Computed Redesign of a Minibinder Against the DUF281 Domain-Containing Protein of Caenorhabditis japonica

The target is a DUF281 domain-containing protein from the nematode Caenorhabditis japonica, and the site considered here poses a mixed chemical problem. Its strands present leucine, phenylalanine, valine and tyrosine side chains, which call for a greasy, well-fitted partner. A lysine stands among them and needs a polar or acidic one. Loops at the edge offer backbone groups that can be hydrogen-bonded but leave little side chain to grip. A binder must satisfy all three without burying a charge that has no partner. All the effects on binding described here come from a structure prediction model; none has been measured in a laboratory.

Target sequence: MHSLIEFFILTCLLASTEQCLKTLPPEEIYITSTTIMFETTTVNLCNDCDIEEIIQDQGGNKVVPNDIRNELEDGCIKTYVQCYNEDLYGCLFVKLYAESGENTEQIGNFVTTSADGVLNCDKDGTYFSGNVKNIRTIYCIFNGCKHNR

The binder is a minibinder of 82 residues, and it is the first working design.

Starting binder sequence: SMKIEVGGKVFEVDVEKAEELGKNYIFLAIRPAGEPDDDENFDPVLVVEIGPDTITLYSDAFNRLSKEEQIELAKEAIKQLQ

Predicted complex (target, then binder):
């Protein structure tokens, strides 16, 4: 067991990776414009996402992201979010989480000082990030930190 | 916790337990040791997060250390996790 950990640590450090998490596969969206012709009017709501709907104060240790920037990319909303706190230091991590139904997953990138993520607006008017779909809430966790001395 | 000197720098190596999303984790953290009024960043240079299903390393400042420093800190991390 410690031999496995030793191998993993050494391999990751020698590869100069900042994070050795399981790689999330890129989401591929195939629009098959084909054989079944239901009424095909699909309203594209990818410009209808509102970040304010998913950053509502959750209370407790769940922190609202403190830097938010919206862009339009090909007519669709793309929202960048970041968590940081200049009054904290020495954190074990700062992570951004997304809630989708009953599941909660870490999204985006993180280090010990900050976390950042990219949220895309889906055609149904809901945010997604990587494989995490239909995001209803996002928040940051600052863990193991010390206050400014 | 313990202190180690590498390349004229002193680091503190700690093993901590934490709970995240209902799961228990063991964290090994290597932090610069020193006075609060130093100019240097006191954030961890390496964190090893050991969870029930994953092992993750994050190295915000680790890649900026010399190779000798990286190797010695990695050896110490492995030693502390045994």
């Amino acid at each position: 067991m410690h031999s496995l950990i030793e191998f993993f640590i050494l391999t990751c450090l020698l590869a100069s990776t900042e994070q050795c998490l399981k790689t999330l596969p890129p989401e591929e969206i195939y629009i098959t414009s084909t054989t079944i012709m239901f009424e095909t009017t699909t309203v594209n709501l990818c410009n209808d996402c509102d970040i304010e709907e998913i950053i509502q104060d959750q209370g407790g240790n769940k922190v609202v992201p403190n830097d938010i920037r919206n862009e339009l990319e090909d007519g669709c909303i793309k929202t960048y979010v970041q968590c940081y706190n200049e009054d904290l230091y020495g954190c074990l991590f700062v992570k951004l989480y997304a809630e989708s139904g009953e599941n909660t997953e870490q999204i985006g990138n993180f280090v010990t000082t900050s976390a950042d993520g990219v949220l895309n607006c889906d055609k149904d008017g809901t945010y997604f990030s990587g494989n995490v779909k239909n995001i209803r809430t996002i928040y940051c966790i600052f863990n193991g930190c010390k206050h400014n001395r | 916790s313990m202190k180690i000197e590498v390349g004229g720098k002193v680091f503190e190596v700690d093993v901590e337990k934490a709970e995240e999303l209902g799961k228990n984790y063991i964290f090994l953290a290597i932090r610069p040791a020193g006075e609060p009024d130093d100019d240097e960043n006191f954030d961890p240079v390496l964190v090893v997060e050991i969870g029930p299903d994953t092992i993750t390393l994050y190295s915000d400042a680790f890649n900026r250390l010399s190779k000798e420093e990286q190797i010695e800190l990695a050896k110490e991390a492995i030693k502390q996790l045994q």

In the starting model, binder Glu16 and Phe27 pack on target Leu92, and Phe27 also reaches Phe93. Binder Glu20 forms a salt bridge with target Lys95 and a hydrogen bond with Tyr97, while Glu49 forms a second salt bridge with Lys95. Binder Tyr58 covers Leu92, Phe93, Phe110 and Thr112. In the loops, binder Phe42 rests on Tyr89, and the side chains of Arg31 and Asp43 hydrogen-bond to the backbone of Gly90.

Step 1 introduces Val47→Ile/Phe62→Leu. The pair is predicted to bind more weakly, and the working design is unchanged. Val47, on strand 4 of the binder, makes only slight contact with target Leu92 and Thr112, and Phe62, in a loop, has no steady partner. The model finds no dependable placement for the variant, so the contacts do not explain the loss.

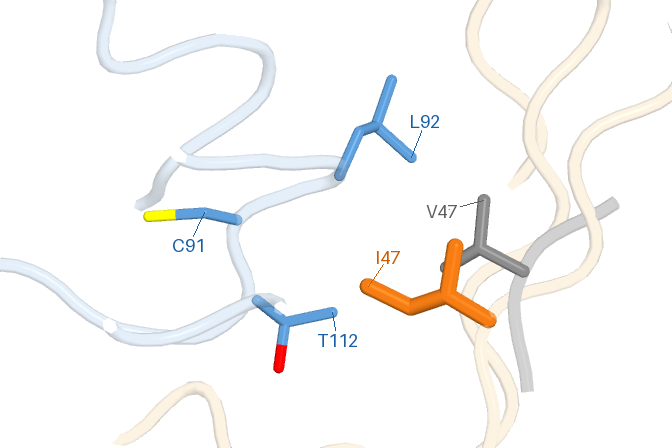
Close-up of Val47→Ile, with the variant laid onto the earlier design's pose, near target Cys91, Leu92 and Thr112; the old side chain is gray, the new one orange and the target's residues blue. The close-ups each come from a single predicted structure, whose polar contacts are dashed; a bond that most other predictions lack is treated as absent in the text.

Step 2 combines Phe42→Glu/Gln82→Tyr. Predicted affinity falls, and the mutations are not kept. Phe42 sits in a binder loop against target Tyr89, and Gln82, at the chain's end, hydrogen-bonds to target Glu6. With both replaced, the docking becomes uncertain. One likely contributor is the exchange of an aromatic side chain for a charged one beside Tyr89, though the pair cannot be separated.

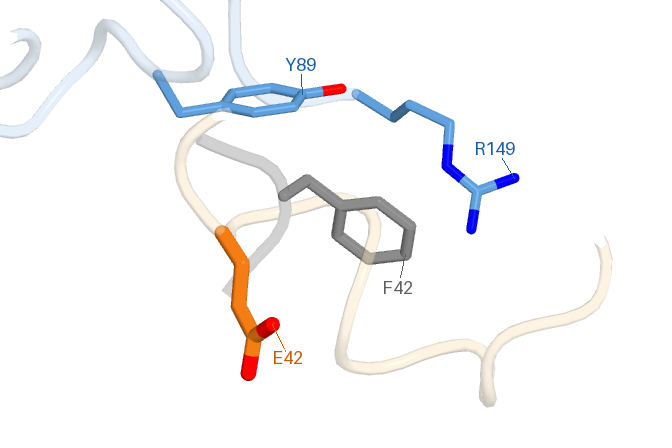
Close-up of Phe42→Glu near target Tyr89 and Arg149.

Step 3 brings together Met2→Phe/Phe42→Leu/Tyr58→Ile. The triple mutant outperforms its parent in silico by a large margin and becomes the working design. Position 2 touches nothing on the target before or after. Leu42 keeps the contact with target Tyr89. On strand 5, Ile58 gives up Leu92 and Thr112, holds Phe93 and Phe110, and gains Val111, while the unmutated Val47 now packs on Leu92. A compact aliphatic side chain probably suits this greasy patch, but the three mutations are not tested apart.

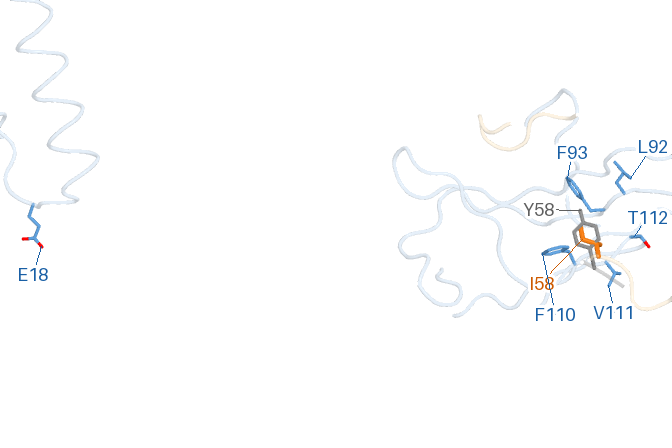
Close-up of Tyr58→Ile near target Glu18, Leu92, Phe93, Phe110, Val111 and Thr112.

Step 4 applies Leu21→Phe/Phe27→Ile/Pro44→Tyr to that design. The predicted effect is strongly negative, and all three are dropped. Leu21 packs on target Tyr97 and Thr104, Phe27 on Leu92 and Phe93, and Pro44 on Gly90 and Thr112. The model no longer places the binder reliably. Changing side-chain size at three contact points at once may upset the fit, with no way to say which matters most.

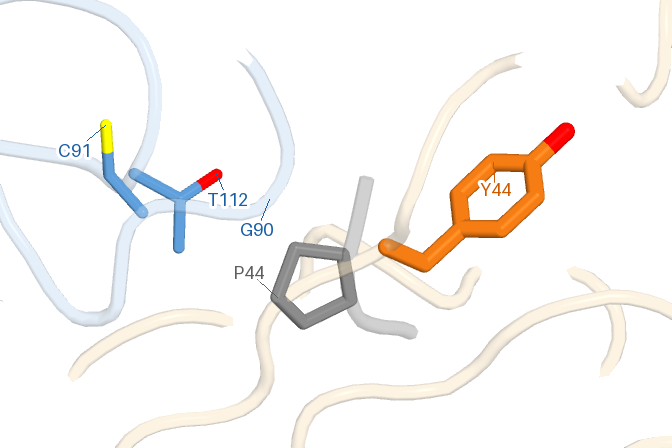
Close-up of Pro44→Tyr, with the variant laid onto the earlier design's pose, near target Gly90, Cys91 and Thr112.

Step 5 returns to position 47 with Val47→Ile/Gln80→Arg. This pair is predicted to be deleterious, and the working design stands. Ile47 still packs on target Leu92 but loses Thr112, while position 80, on the helix, has no steady contact in either form. Elsewhere, binder Arg31 comes to lie against target Lys146, and that meeting of two positive charges may be part of the cost.

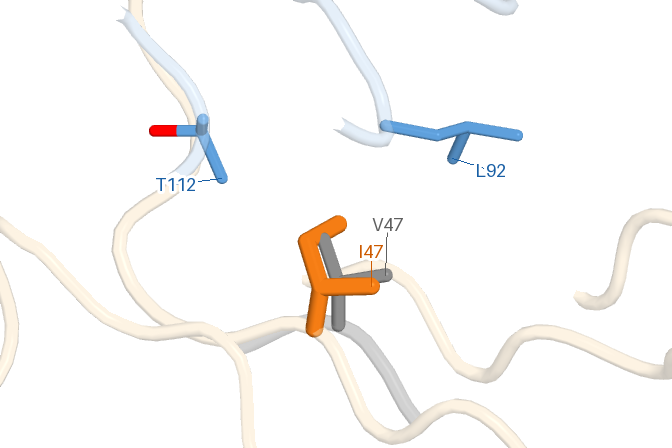
Close-up of Val47→Ile near target Leu92 and Thr112.

Step 6 makes Asp43→Tyr/Thr56→Met. Predicted affinity falls sharply, and neither mutation is carried forward. The side chain of Asp43 hydrogen-bonds to the backbone of target Gly90 and also packs on Thr113; Thr56, on strand 5, packs on Phe110. No trustworthy arrangement emerges for the variant. Tyrosine is much bulkier than aspartate and has no negative charge, so it may be a poor substitute in this loop.

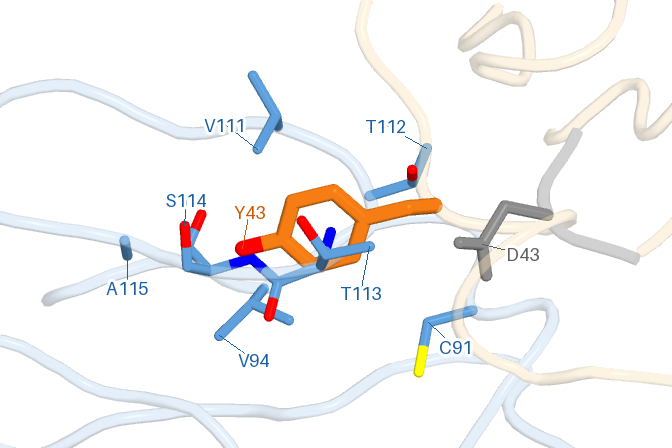
Close-up of Asp43→Tyr, with the variant laid onto the earlier design's pose, near target Cys91, Val94, Val111, Thr112, Thr113, Ser114 and Ala115.

Step 7 tests Phe27→Tyr/Asp43→Gly/Thr56→Ile. The variant underperforms badly in silico, and the working design remains. Tyr27 retains Leu92 and Phe93 and even adds a hydrogen bond to target Lys95. Gly43, however, has no side chain to bond with Gly90 and only grazes it, and Ile56 turns from Phe110 to Phe8 and Cys12. The binder shifts, Glu16 leaves Leu92, and Glu20 no longer packs on Lys95 or Tyr97. The loss of the Asp43 side chain may help to loosen the placement, but the other two mutations could contribute as much.

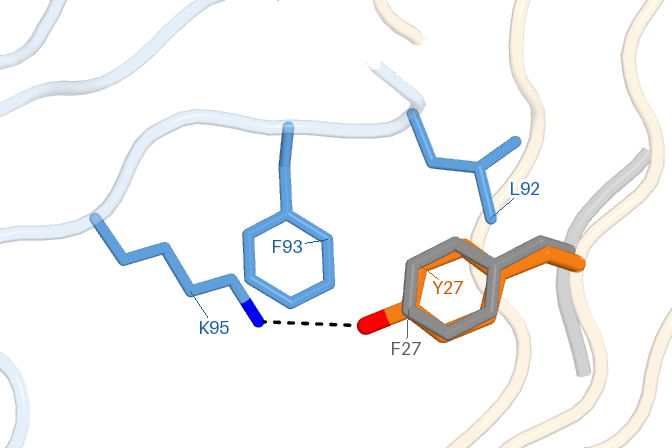
Close-up of Phe27→Tyr, with the old binder laid onto the new pose, near target Leu92, Phe93 and Lys95.

Step 8 pairs Arg31→Ser with Val47→Arg. The result is predicted to bind far more weakly and is set aside. Arg31, on strand 3, hydrogen-bonds through its side chain to the backbone of Gly90 but lies close to target Lys146, a like charge. Val47 packs on Leu92 and Thr112. The variant's pose is unresolved; a plausible reason is that a long, charged arginine is ill suited to a spot where valine meets leucine.

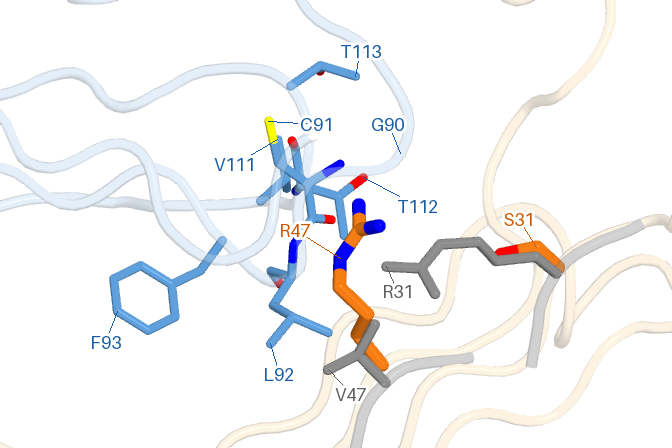
Close-up of Val47→Arg and Arg31→Ser, with the variant laid onto the earlier design's pose, near target Gly90, Cys91, Leu92, Phe93, Val111, Thr112 and Thr113.

Step 9 carries Glu20→Arg/Leu42→Asn. Predicted affinity drops heavily, so the parent is retained. Glu20, on strand 2, packs on target Phe93, Lys95 and Tyr97, with a salt bridge to Lys95 and a hydrogen bond to Tyr97. Leu42 packs on Tyr89. The model cannot settle the complex once both change, and arginine facing Lys95 would replace attraction with repulsion, a likely part of the penalty.

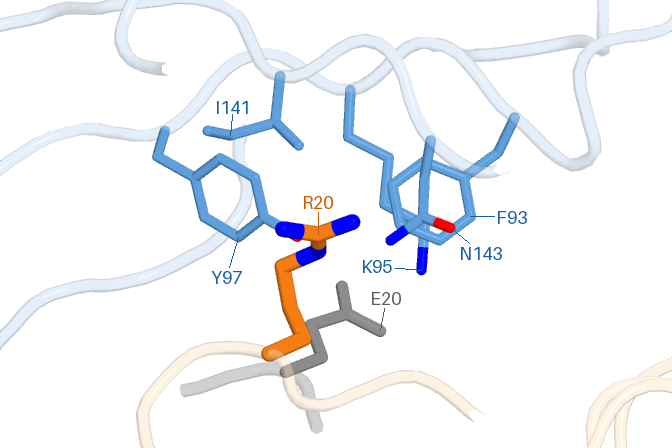
Close-up of Glu20→Arg, with the variant laid onto the earlier design's pose, near target Phe93, Lys95, Tyr97, Ile141 and Asn143.

Step 10 changes both acids that face the lysine, as Glu20→Leu/Glu49→Asp. The predicted effect is again strongly negative, and the working design does not move. Leu20 cannot form the salt bridge to target Lys95 or the hydrogen bond to Tyr97. Asp49 keeps its charge on a shorter side chain. The binding mode is lost in the model, perhaps because Lys95 is left with less polar compensation, though the two positions are not separated.

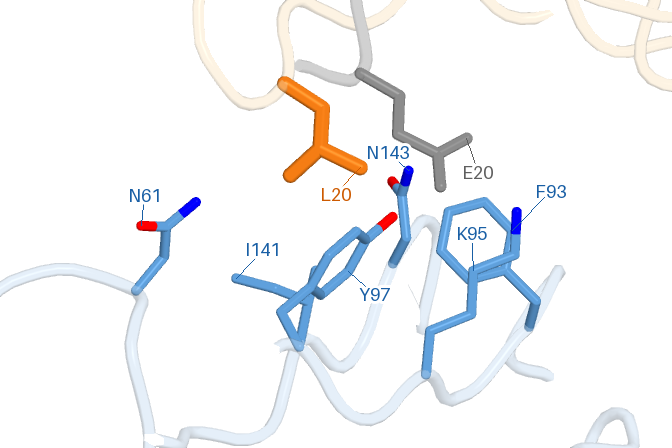
Close-up of Glu20→Leu near target Asn61, Phe93, Lys95, Tyr97, Ile141 and Asn143.

Step 11 joins Leu21→Tyr and Ala29→Lys. This variant is predicted to be markedly deleterious and is discarded. Leu21 lies against target Tyr97 and Thr104, while Ala29, on strand 3, makes only marginal contact with Leu92. The computed complex is too uncertain to read. Lysine would bring a charge close to a greasy leucine, which may be unfavorable, but the larger side chain at position 21 could matter too.

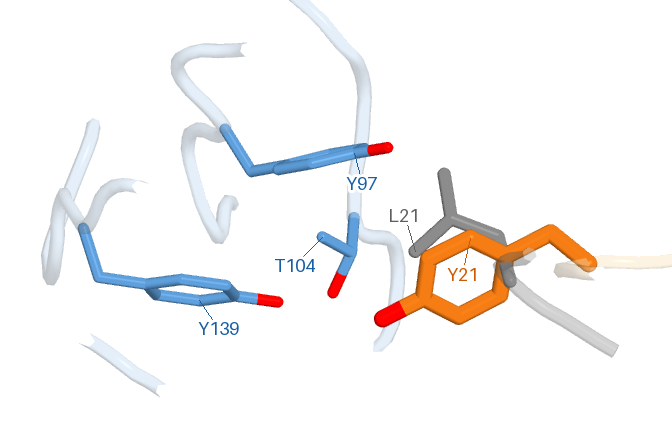
Close-up of Leu21→Tyr, with the variant laid onto the earlier design's pose, near target Tyr97, Thr104 and Tyr139.

Step 12 combines Ser1→Asp/Leu21→Phe/Leu42→Tyr. It falls far short of its parent in silico, and nothing is kept. Position 1 is clear of the target throughout, and Phe21 preserves the contacts with Tyr97 and Thr104. Tyr42 leaves Tyr89 for Gly90 and Lys146 as the binder shifts. Arg31 loses its hydrogen bond to Gly90, Pro36 its packing on Tyr89, and Pro44 its packing on Thr112. The contacts do not show which mutation drives the decline.

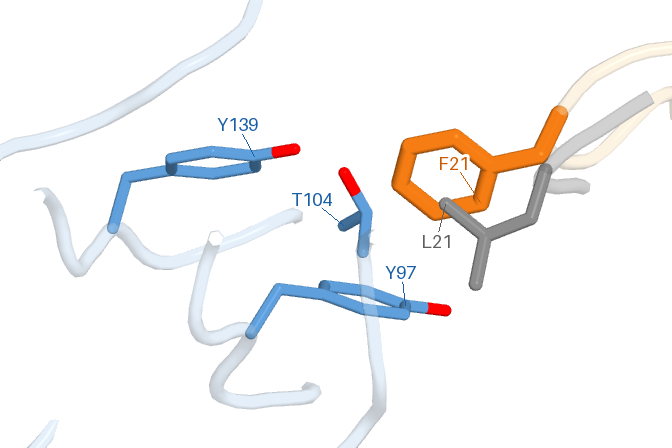
Close-up of Leu21→Phe near target Tyr97, Thr104 and Tyr139.

Step 13 introduces Ile26→Thr/Ile30→Val/Glu49→Gln. The trio is predicted to bind more tightly and becomes the new working design. Positions 26 and 30, on strand 3, have no steady target contact in either form. Gln49 exchanges the salt bridge with Lys95 for a hydrogen bond. The same three loop contacts vanish as in step 12, so their loss need not be harmful. Meanwhile the backbones of Ser59 and Ala61 gain hydrogen bonds to target Thr112, and Ala61 also packs on Val111. These new edge contacts may account for the gain, but no single mutation can claim it.

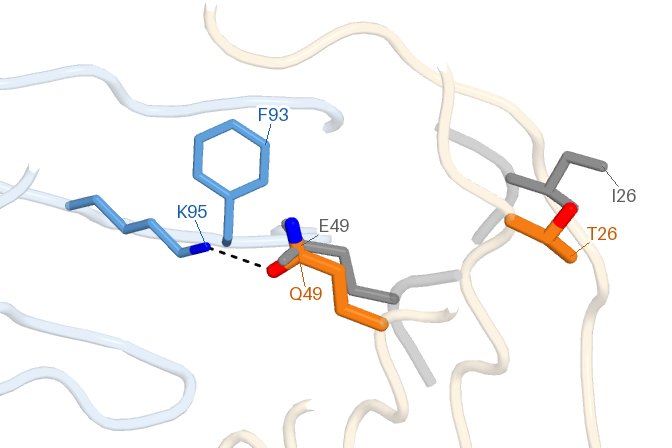
Close-up of Glu49→Gln and Ile26→Thr near target Phe93 and Lys95.

Step 14 adds Ala18→Tyr/Arg31→Tyr/Asp60→Leu to the updated design. Predicted affinity falls by a wide margin, and the mutations are rejected. All three original residues are peripheral: Ala18 lightly meets Leu92 and Asn143, Arg31 skims Gly90, and Asp60 skims Thr112. The variant has no well-defined pose. The much larger tyrosine in place of Ala18 may crowd the strand, although this remains untested alone.

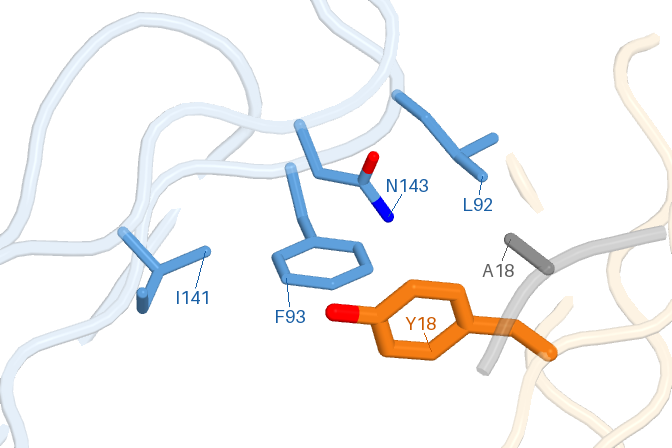
Close-up of Ala18→Tyr near target Leu92, Phe93, Ile141 and Asn143.

Step 15 pairs Lys23→Glu with Val47→Ile. The predicted effect is positive, and both mutations enter the working design. Position 23, on strand 3, touches nothing on the target before or after. Val47 only skims Cys91, Leu92 and Thr112, whereas Ile47 packs on Leu92 and Thr112; Pro44 loses Gly90. The extra bulk of isoleucine probably fills this greasy contact better. Since the same mutation accompanies losses in steps 1 and 5, its benefit seems to depend on the surrounding design or on its partner.

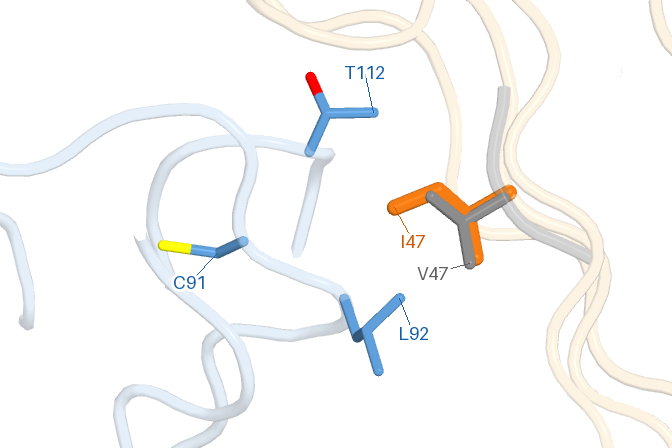
Close-up of Val47→Ile near target Cys91, Leu92 and Thr112.

Step 16 makes Leu21→Thr/Gln49→Glu/Ala61→Pro. The variant is predicted to bind much more weakly, leaving the working design in place. Leu21 packs on Tyr97 and Thr104, Gln49 hydrogen-bonds to Lys95, and Ala61 packs on Val111 and Thr113 while its backbone bonds to Thr112. The prediction gives no clear binding mode. Proline restricts the backbone and could disturb that edge, but the return of glutamate and the smaller, polar threonine are equally open to blame.

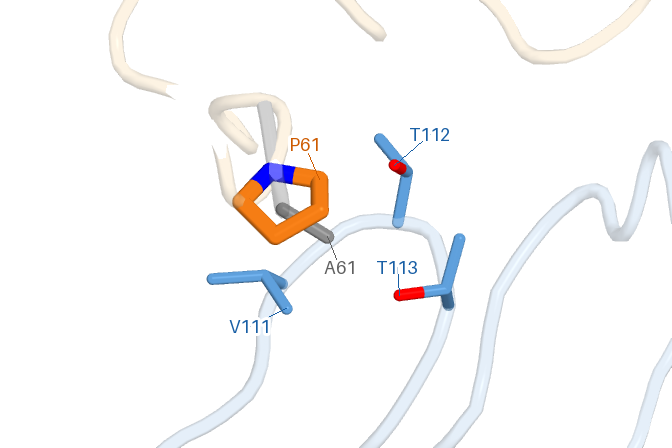
Close-up of Ala61→Pro near target Val111, Thr112 and Thr113.

Step 17 applies Glu20→Arg/Asp43→Ser/Phe62→Ala. Predicted affinity collapses, and none of the three is retained. Glu20 still provides the salt bridge to Lys95 and the hydrogen bond to Tyr97, Asp43 bonds to the backbone of Gly90 and packs on Tyr89 and Thr113, and Phe62 now packs on Thr113. The variant cannot be placed with any assurance. As in step 9, arginine near Lys95 probably brings repulsion, but the two loop mutations may add to the harm.

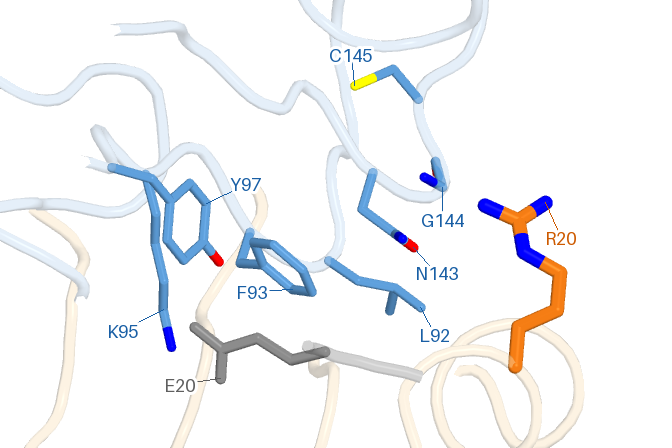
Close-up of Glu20→Arg, with the variant laid onto the earlier design's pose, near target Leu92, Phe93, Lys95, Tyr97, Asn143, Gly144 and Cys145.

The best design overall is therefore the one reached at step 15, with a large predicted improvement over the starting binder.

Final binder sequence: SFKIEVGGKVFEVDVEKAEELGENYTFLAVRPAGEPDDDENLDPVLIVQIGPDTITLISDAFNRLSKEEQIELAKEAIKQLQ

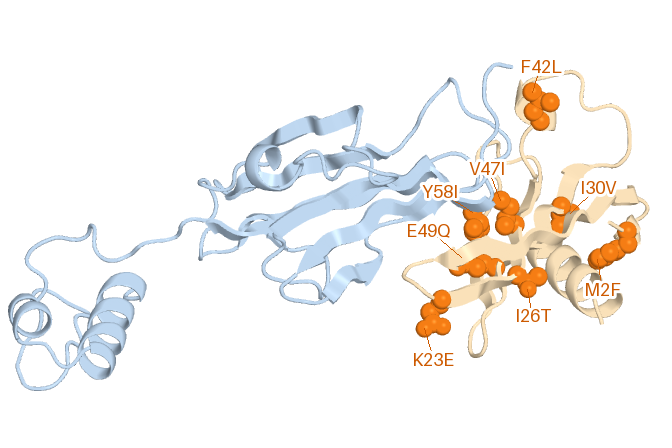
The whole final complex, with the target in pale blue, the binder in pale orange and the side chains that differ from the start shown as orange spheres.

Taken together, the predictions favor a binder that matches the greasy strands with fitted nonpolar side chains and answers Lys95 with polar ones. Glu20 is the clearest polar position: both arginine and leucine there accompany large losses, though always alongside other mutations. At position 49, glutamine appears in an improved design, while aspartate and a return to glutamate appear in much weaker ones, so a neutral hydrogen-bonding side chain looks suitable but is not proven best.

For the greasy surface, the predictions favor Phe27 against Leu92 and Phe93, Ile58 against Phe93, Phe110 and Val111, and Leu21 against Tyr97 and Thr104. Phenylalanine, tyrosine and threonine at position 21 all coincide with large losses. Isoleucine at position 47 is favored only in the later design, and arginine there is best avoided. In the loops, leucine at position 42 suits Tyr89 better than the polar or charged replacements tried, and Asp43 is worth keeping for its bond to the Gly90 backbone, since tyrosine, glycine and serine all arrive with steep declines. The edge formed by Ser59 and Ala61 should stay free to bond with Thr112 through its backbone. What the predictions most consistently disfavor is positive charge facing Lys95 or set against Leu92, and several contact residues changed at once. Because every step combines mutations, each of these preferences is a lead to test singly rather than a settled rule.